Minibinder design against a quercetin dioxygenase-like cupin

Target, a cupin family protein from Alcaligenaceae: MNEPTDSTSRPAVKDAASITWHTDDIDWTPLTGLFIQKAGYKTVVPPEFSNGAYSIELTTVGAGGSSPTHKEPWAHVFYVLSGHGEVTVEDEVQEVRAGSVSPISAGQAHSFRNIGDQALEMLVIYHPPRKRKATP

Starting binder, 94 residues: SKRKRRFRVNLLDLPSLDPDDPDITYVPVVPVEIPEDVPLPELDPEELYEENKDKVKRVVRDYLRALGKEELYDELVERAKRKFKEWVERRRRR

This is the structural model for those sequences.
């Protein structure tokens, strides 16, 4: 289950009095798209919590998984939580591991791939927020 | 026997045709290896393209097939060739 990203969207967490939720309580949604391999996401801070200024997701990439090189009109930051990967920005490639940070400006070509044998998990901050299709 | 420098060369900007991700631009990329002992100013754009042209043609075809636009192949291969050579020219100057 994944909550919609509309104005009422919240992670699928308990009651409205909660000021904290755990990302384990949010289900993964598969990432789909041209040449995306073995990847998923979940929205952990929807845009309404920042009045539309940003959103925050987790992204997971299974072993052997990757993204194509692509450009987006929004800026975002990859903060690696666990795993061993590569992030490419323009023509520069760097290995990443827990604690690695890769800021991506709007319009920069970039990609990621998992080069390890465990899931590559990253916190991803989008500004402006990433629009996601609502999922029941 | 010599170590090689590895580069990734961006060839084209292809708009997404996916209504779920309409703002995404895909960028076909080819890997290029240049021996570490070759000085960058000595790179020849035409020669390096000829060494890598099969990779360029393959990635362009793969993206166009996936986008349902294979009729643009000849045009986009020519654009990719120009972008590749431009990349080599920029690398030579560094």
């Amino acid at each position: 289950m994944n909550e919609p990203t509309d104005s009422t969207s919240r992670p699928a967490v308990k009651d409205a009095a909660s000021i904290t939720w755990h990302t384990d309580d949010i289900d993964w949604t598969p990432l789909t798209g041209l040449f995306i391999q073995k990847a998923g996401y979940k929205t952990v801070v929807p845009p309404e919590f920042s009045n539309g200024a940003y959103s925050i997701e987790l992204t997971t990439v299974g072993a052997g998984g990757s993204s194509p090189t692509h450009k987006e009109p929004w800026a975002h930051v990859f903060y690696v939580l666990s795993g061993h990967g590569e992030v490419t920005v323009e023509d520069e490639v760097q290995e990443v591991r827990a604690g690695s940070v890769s800021p991506i400006s709007a319009g920069q070509a970039h990609s990621f791939r998992n080069i390890g044998d465990q899931a590559l998990e990253m916190l991803v901050i989008y500004h402006p927020p990433r629009k996601r299709k609502a999922t029941p | 026997s010599k170590r090689k420098r590895r580069f990734r060369v961006n060839l084209l900007d292809l708009p997404s045709l996916d209504p779920d991700d309409p703002d995404i631009t895909y960028v076909p990329v080819v890997p290029v290896e240049i021996p570490e002992d070759v000085p960058l100013p000595e790179l020849d754009p035409e020669e390096l393209y000829e060494e890598n042209k099969d990779k360029v043609k393959r990635v362009v075809r793969d993206y166009l097939r996936a986008l349902g636009k294979e009729e643009l192949y000849d045009e986009l291969v020519e654009r990719a060739k120009r972008k590749f050579k431009e990349w080599v020219e920029r690398r030579r100057r560094r």

The target site includes a hydrophobic loop patch at L34 and F35, the loop from P68 to W74, and strand residues around T88 and V93, with charged side chains nearby. All structures and outcomes here are computed, and none is measured. Every swap is in the binder, and the starting design is the first running best.

Round 1 tries the loop swaps D13S and V27A. D13 forms a salt bridge with target K71, while V27 lies against target T69, H70 and K71. Predicted binding is essentially unchanged, and neither is kept. S13 hydrogen bonds to K71 and A27 retains the backbone bond to T69, which may be enough. Binder R6 and R8 also pair with target E86.

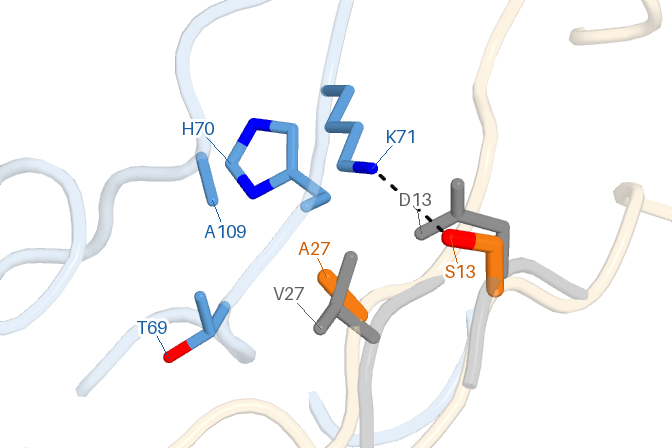
V27A and D13S beside target T69, H70 and K71, with old side chains gray, new ones orange and target residues blue. Only one of the repeated predictions is pictured each time, with dashes for its possible hydrogen bonds; the text goes by what most predictions agree on, which may be fewer bonds.

Round 2 pairs D13I, at the bridge to target K71, with D62N, at a helix residue grazing target F35. Computed binding goes down. N62 remains peripheral, but I13 hardly reaches K71. Unlike serine, isoleucine offers lysine no polar partner, a likely cause.

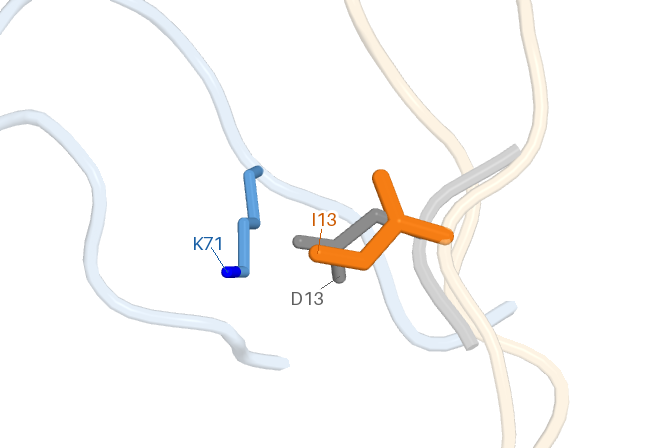
D13I beside target K71.

Round 3 makes D23E and Y63L. Loop residue D23 rests on target P73, and Y63, in the first helix, covers target L34 and F35. The predicted effect is strongly negative. E23 adds contact with W74, whereas L63 largely leaves the hydrophobic patch, suggesting that leucine lacks the ring's reach.

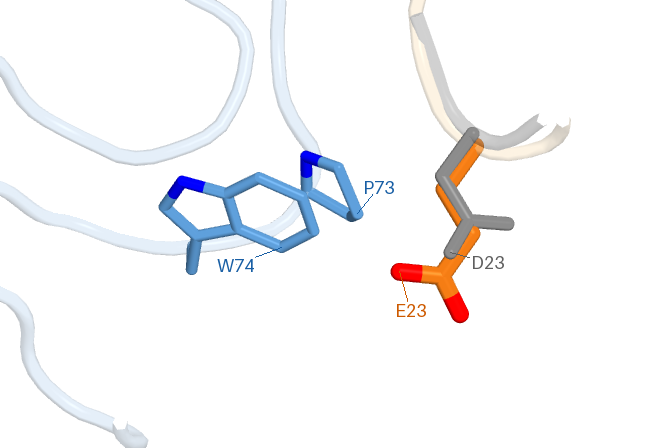
D23E with target P73 and W74.

Round 4 combines V27H, against target T69 to K71, with L67I, a helix position touching target L34. This design is expected to be a much weaker binder. H27 keeps its backbone bond but stops nestling against T69, and both I67 and binder Y26 fall away from L34. The D13 salt bridge also goes. Either new shape could be disturbing the fit.

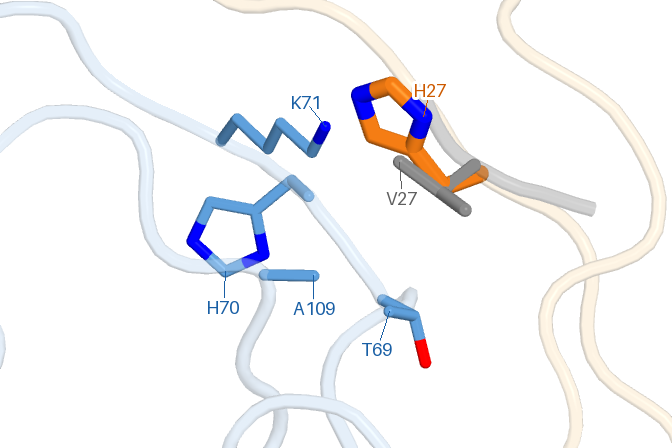
V27H with target T69, H70 and K71.

Round 5 tests D18S, at a loop residue skimming target G33, and Y63F, over target L34 and F35. The pair is predicted to be tolerated, without a gain, and is not kept. S18 has no lasting contact, while F63 holds F35 but not L34. The ring appears to matter more than its hydroxyl.

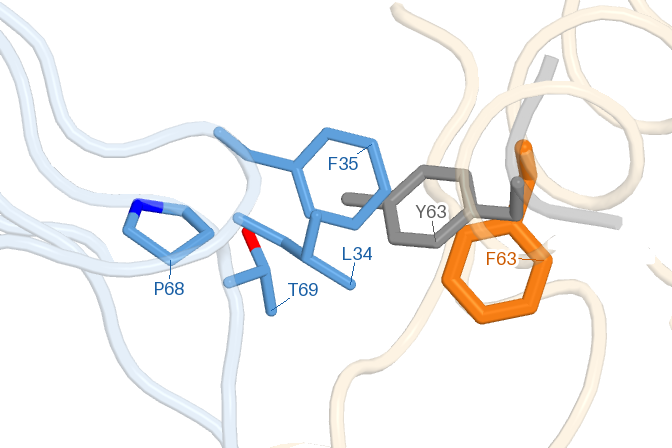
Y63F near target L34 and F35.

Round 6 introduces D23A, next to target P73, and W87F, where the second helix brushes target D91. Predicted binding is reduced. A23 still touches P73, F87 loses contact, and binder R90 gains a salt bridge to D91. These small changes leave the drop unexplained.

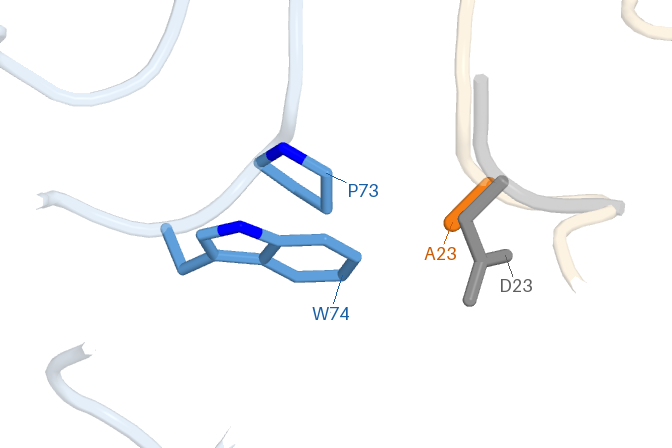
D23A with target P73 and W74.

Round 7 makes R8K and D13P. R8, on the first strand, hydrogen bonds to target T69 and lies across T88 and V93, while D13 pairs with target K71. Computed binding falls. K8 trades the arginine's contacts for a hydrogen bond to T88, and P13 abandons K71. Losing that polar partner again is a plausible cause.

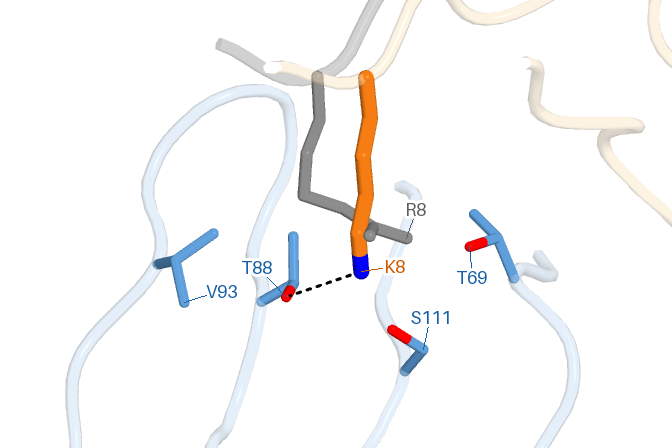
R8K with target T69, T88 and V93.

Round 8 tries R8M, over target T69, T88 and V93, and R94D, at the binder's free end. Computed binding goes up, and this becomes the running best. M8 lies on T88 and V93 and forms a backbone hydrogen bond with target D91, while D94 stays clear. Binder R6 pairs with target E86, and binder N10 bonds to target E90. A better seated strand may explain the gain, though neither swap is tested alone.

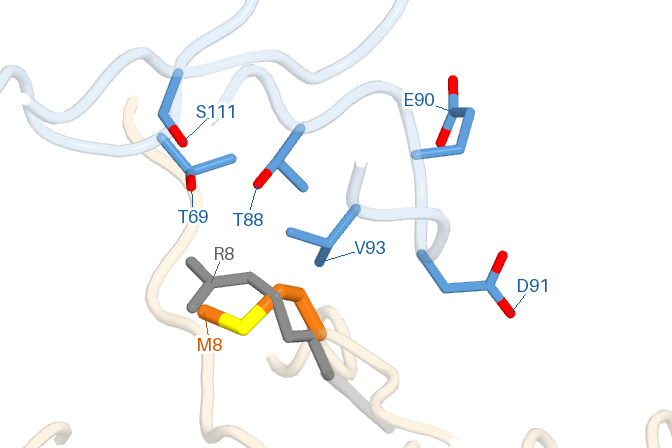
R8M with target T88, D91 and V93.

Round 9 brings R6Y and R90Q. Strand residue R6 bridges to target E86, close to the like charge of target R113, while binder R90 has no stable contact. The swaps are predicted to be very damaging. The binder shifts, Y6 only grazes V93, and the M8 and N10 hydrogen bonds disappear. The salt bridge probably helps anchor this strand.

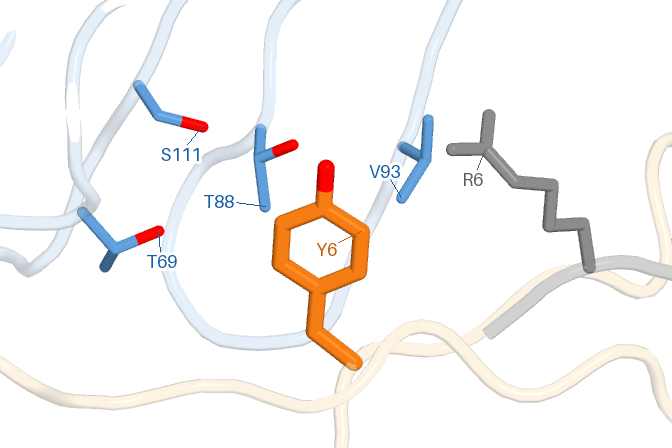
R6Y near target T88 and V93, with the old binder overlaid on the new pose.

Round 10 tests T25Q and W87H. Loop residue T25 bonds backbone to backbone with target K71, and W87 now hydrogen bonds to target D91. The predicted effect is negative. Both bonds survive and H87 adds packing against D91, so the contacts offer no explanation.

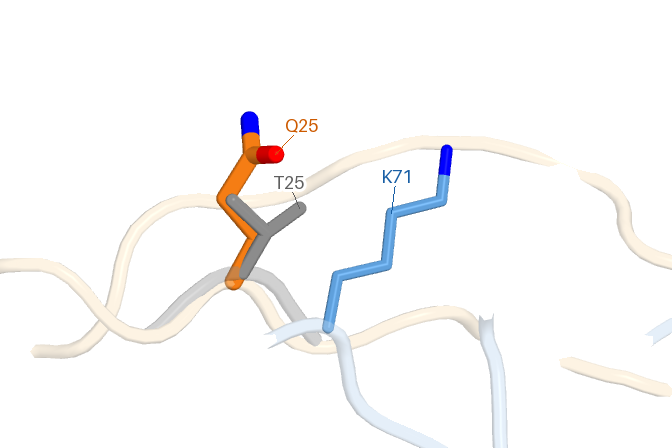
T25Q beside target K71.

Round 11 pairs F7M, a strand position against target D91, with A66V, a helix position on target L34 and F35. The result is expected to be a weaker binder. M7 makes only glancing contact. V66 stays on the patch, but binder Y63 loses L34, perhaps crowded by the branched valine.

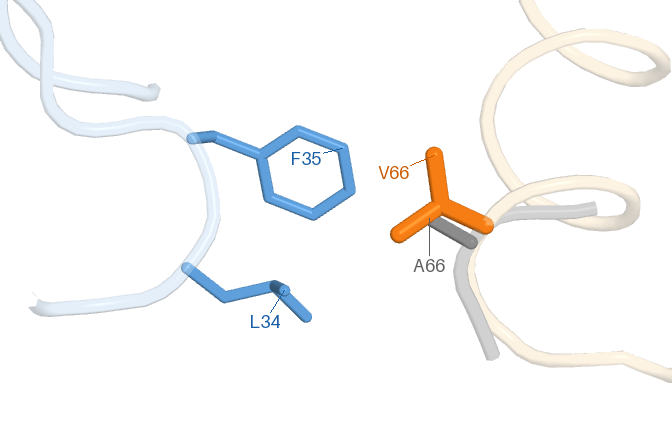
A66V with target L34 and F35.

Round 12 makes D21Q and V29S. Loop residue D21 forms a salt bridge with target R130, and V29, on the second strand, touches target T69. Predicted binding is improved, giving a new running best. Q21 hydrogen bonds to the backbone of target T32, and S29 to T69, whose hydroxyl suits a polar neighbor. Binder Y26 regains a bond to the L34 backbone, lost in round 8. Either swap may contribute.

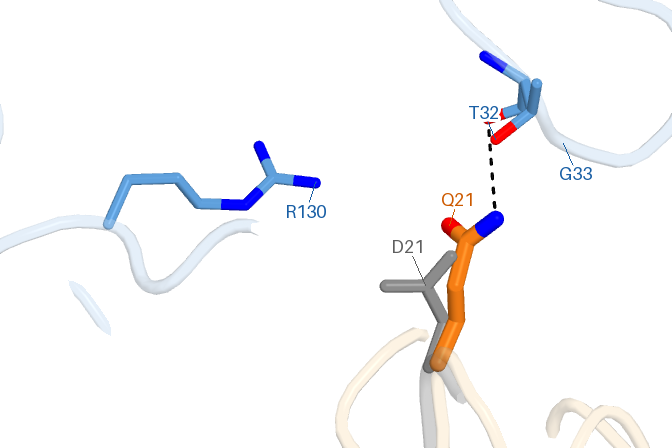
D21Q with target T32, G33 and R130.

Round 13 tries M8I, over target T88 and V93, and E71D, in the second helix away from the target. Computed binding holds level, and neither is kept. I8 preserves the packing and the backbone bond to D91, so branching seems acceptable here.

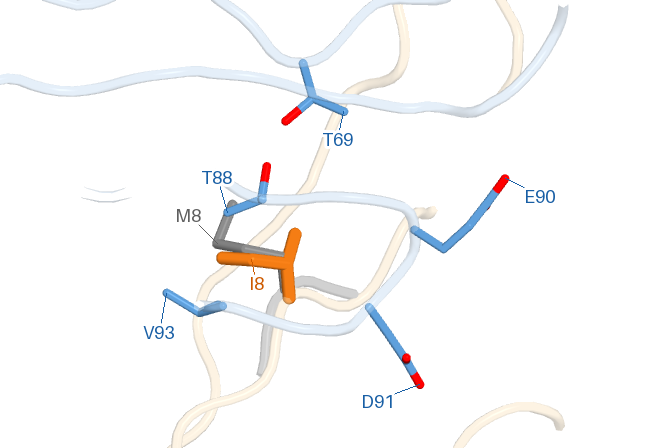
M8I with target T88, D91 and V93.

Round 14 combines M8S, at the same strand position, with Q21T, at the bond to target T32. The predicted effect is neutral, and the running best stands. S8 keeps only its backbone bond, T21 loses contact, and binder R6 gains a bridge to target E95. Neither old side chain looks essential.

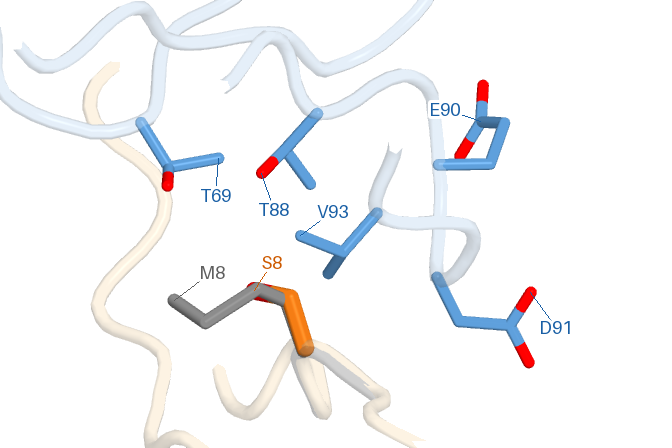
M8S with target T88, D91 and V93.

Round 15 introduces Y26M and S29L. Loop residue Y26 sits against target L34 and P68 and bonds to the L34 backbone, while S29 bonds to target T69. Predicted binding is sharply reduced. M26 holds only P68, L29 merely touches T69, and the M8 and Q21 hydrogen bonds vanish. Round 8 improves despite losing the Y26 bond, so the missing ring or the bulky leucine is a likelier cause.

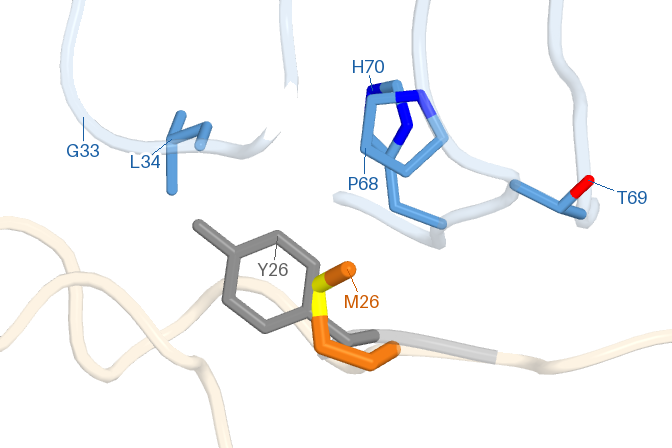
Y26M with target L34 and P68.

Round 16 tests M8L, over target T88 and V93, and D62E, at the edge of target F35. These are predicted to be tolerated, with no advantage, and are dropped. L8 keeps T88 and the backbone bond while E62 stays marginal, so little of importance seems to change.

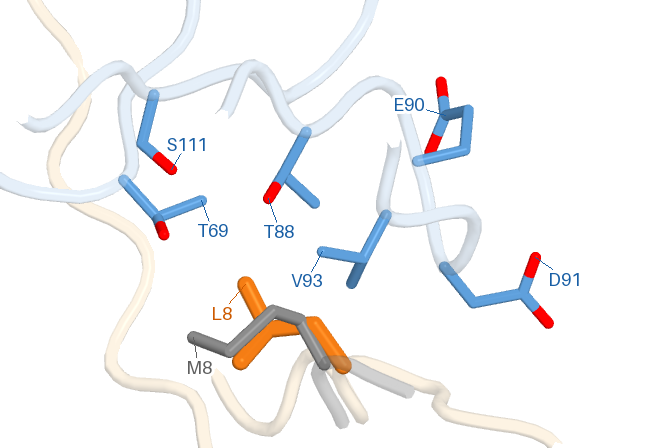
M8L with target T88, D91 and V93.

Round 17 makes M8K, over target T88 and V93, and Q21K, beside target T32. Predicted binding is about the same, and neither is kept. K8 retains T88 and the backbone bond, and K21 bonds to T32 and touches G33. Lysine's acceptance here points toward D13P in round 7, although the backgrounds differ.

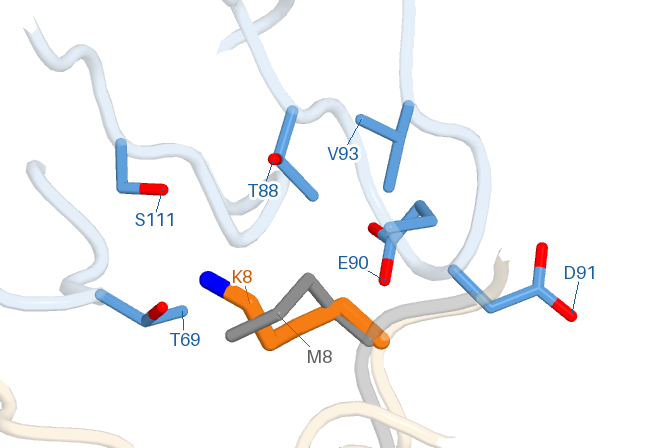
M8K with target T88, D91 and V93.

The overall best comes from round 12 and carries R8M, D21Q, V29S and R94D. It has a confidently modelled interface and is expected to be a much stronger binder than the start.

Final binder: SKRKRRFMVNLLDLPSLDPDQPDITYVPSVPVEIPEDVPLPELDPEELYEENKDKVKRVVRDYLRALGKEELYDELVERAKRKFKEWVERRRRD

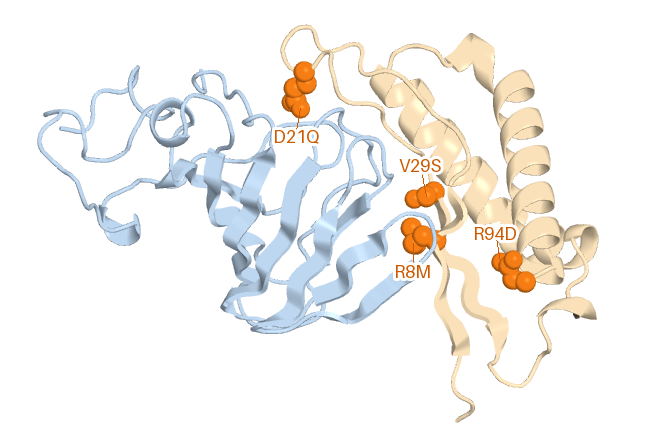
The final complex, with the target pale blue, the binder pale orange and side chains that differ from the start as orange spheres.

The predictions favor a binder that runs its backbone along target T69 and K71 through positions 27 and 25, and covers target L34 and F35. That patch appears to want aromatic rings at binder positions 26 and 63, a small alanine at 66 and leucine at 67. Around it, the preferred residues are arginine at 6 for target E86, aspartate or serine at 13 for target K71, valine or alanine at 27, and serine at 29 for target T69. Position 8 accepts varied side chains while its backbone bonds to target D91, and position 21 is also permissive.

Because swaps come in pairs, the cautions are inferences. The predictions argue most against losing the rings or R6, adding bulk at 27 or 29, branching next to the backbone at 66 or 67, and leaving target K71 without a polar partner at 13.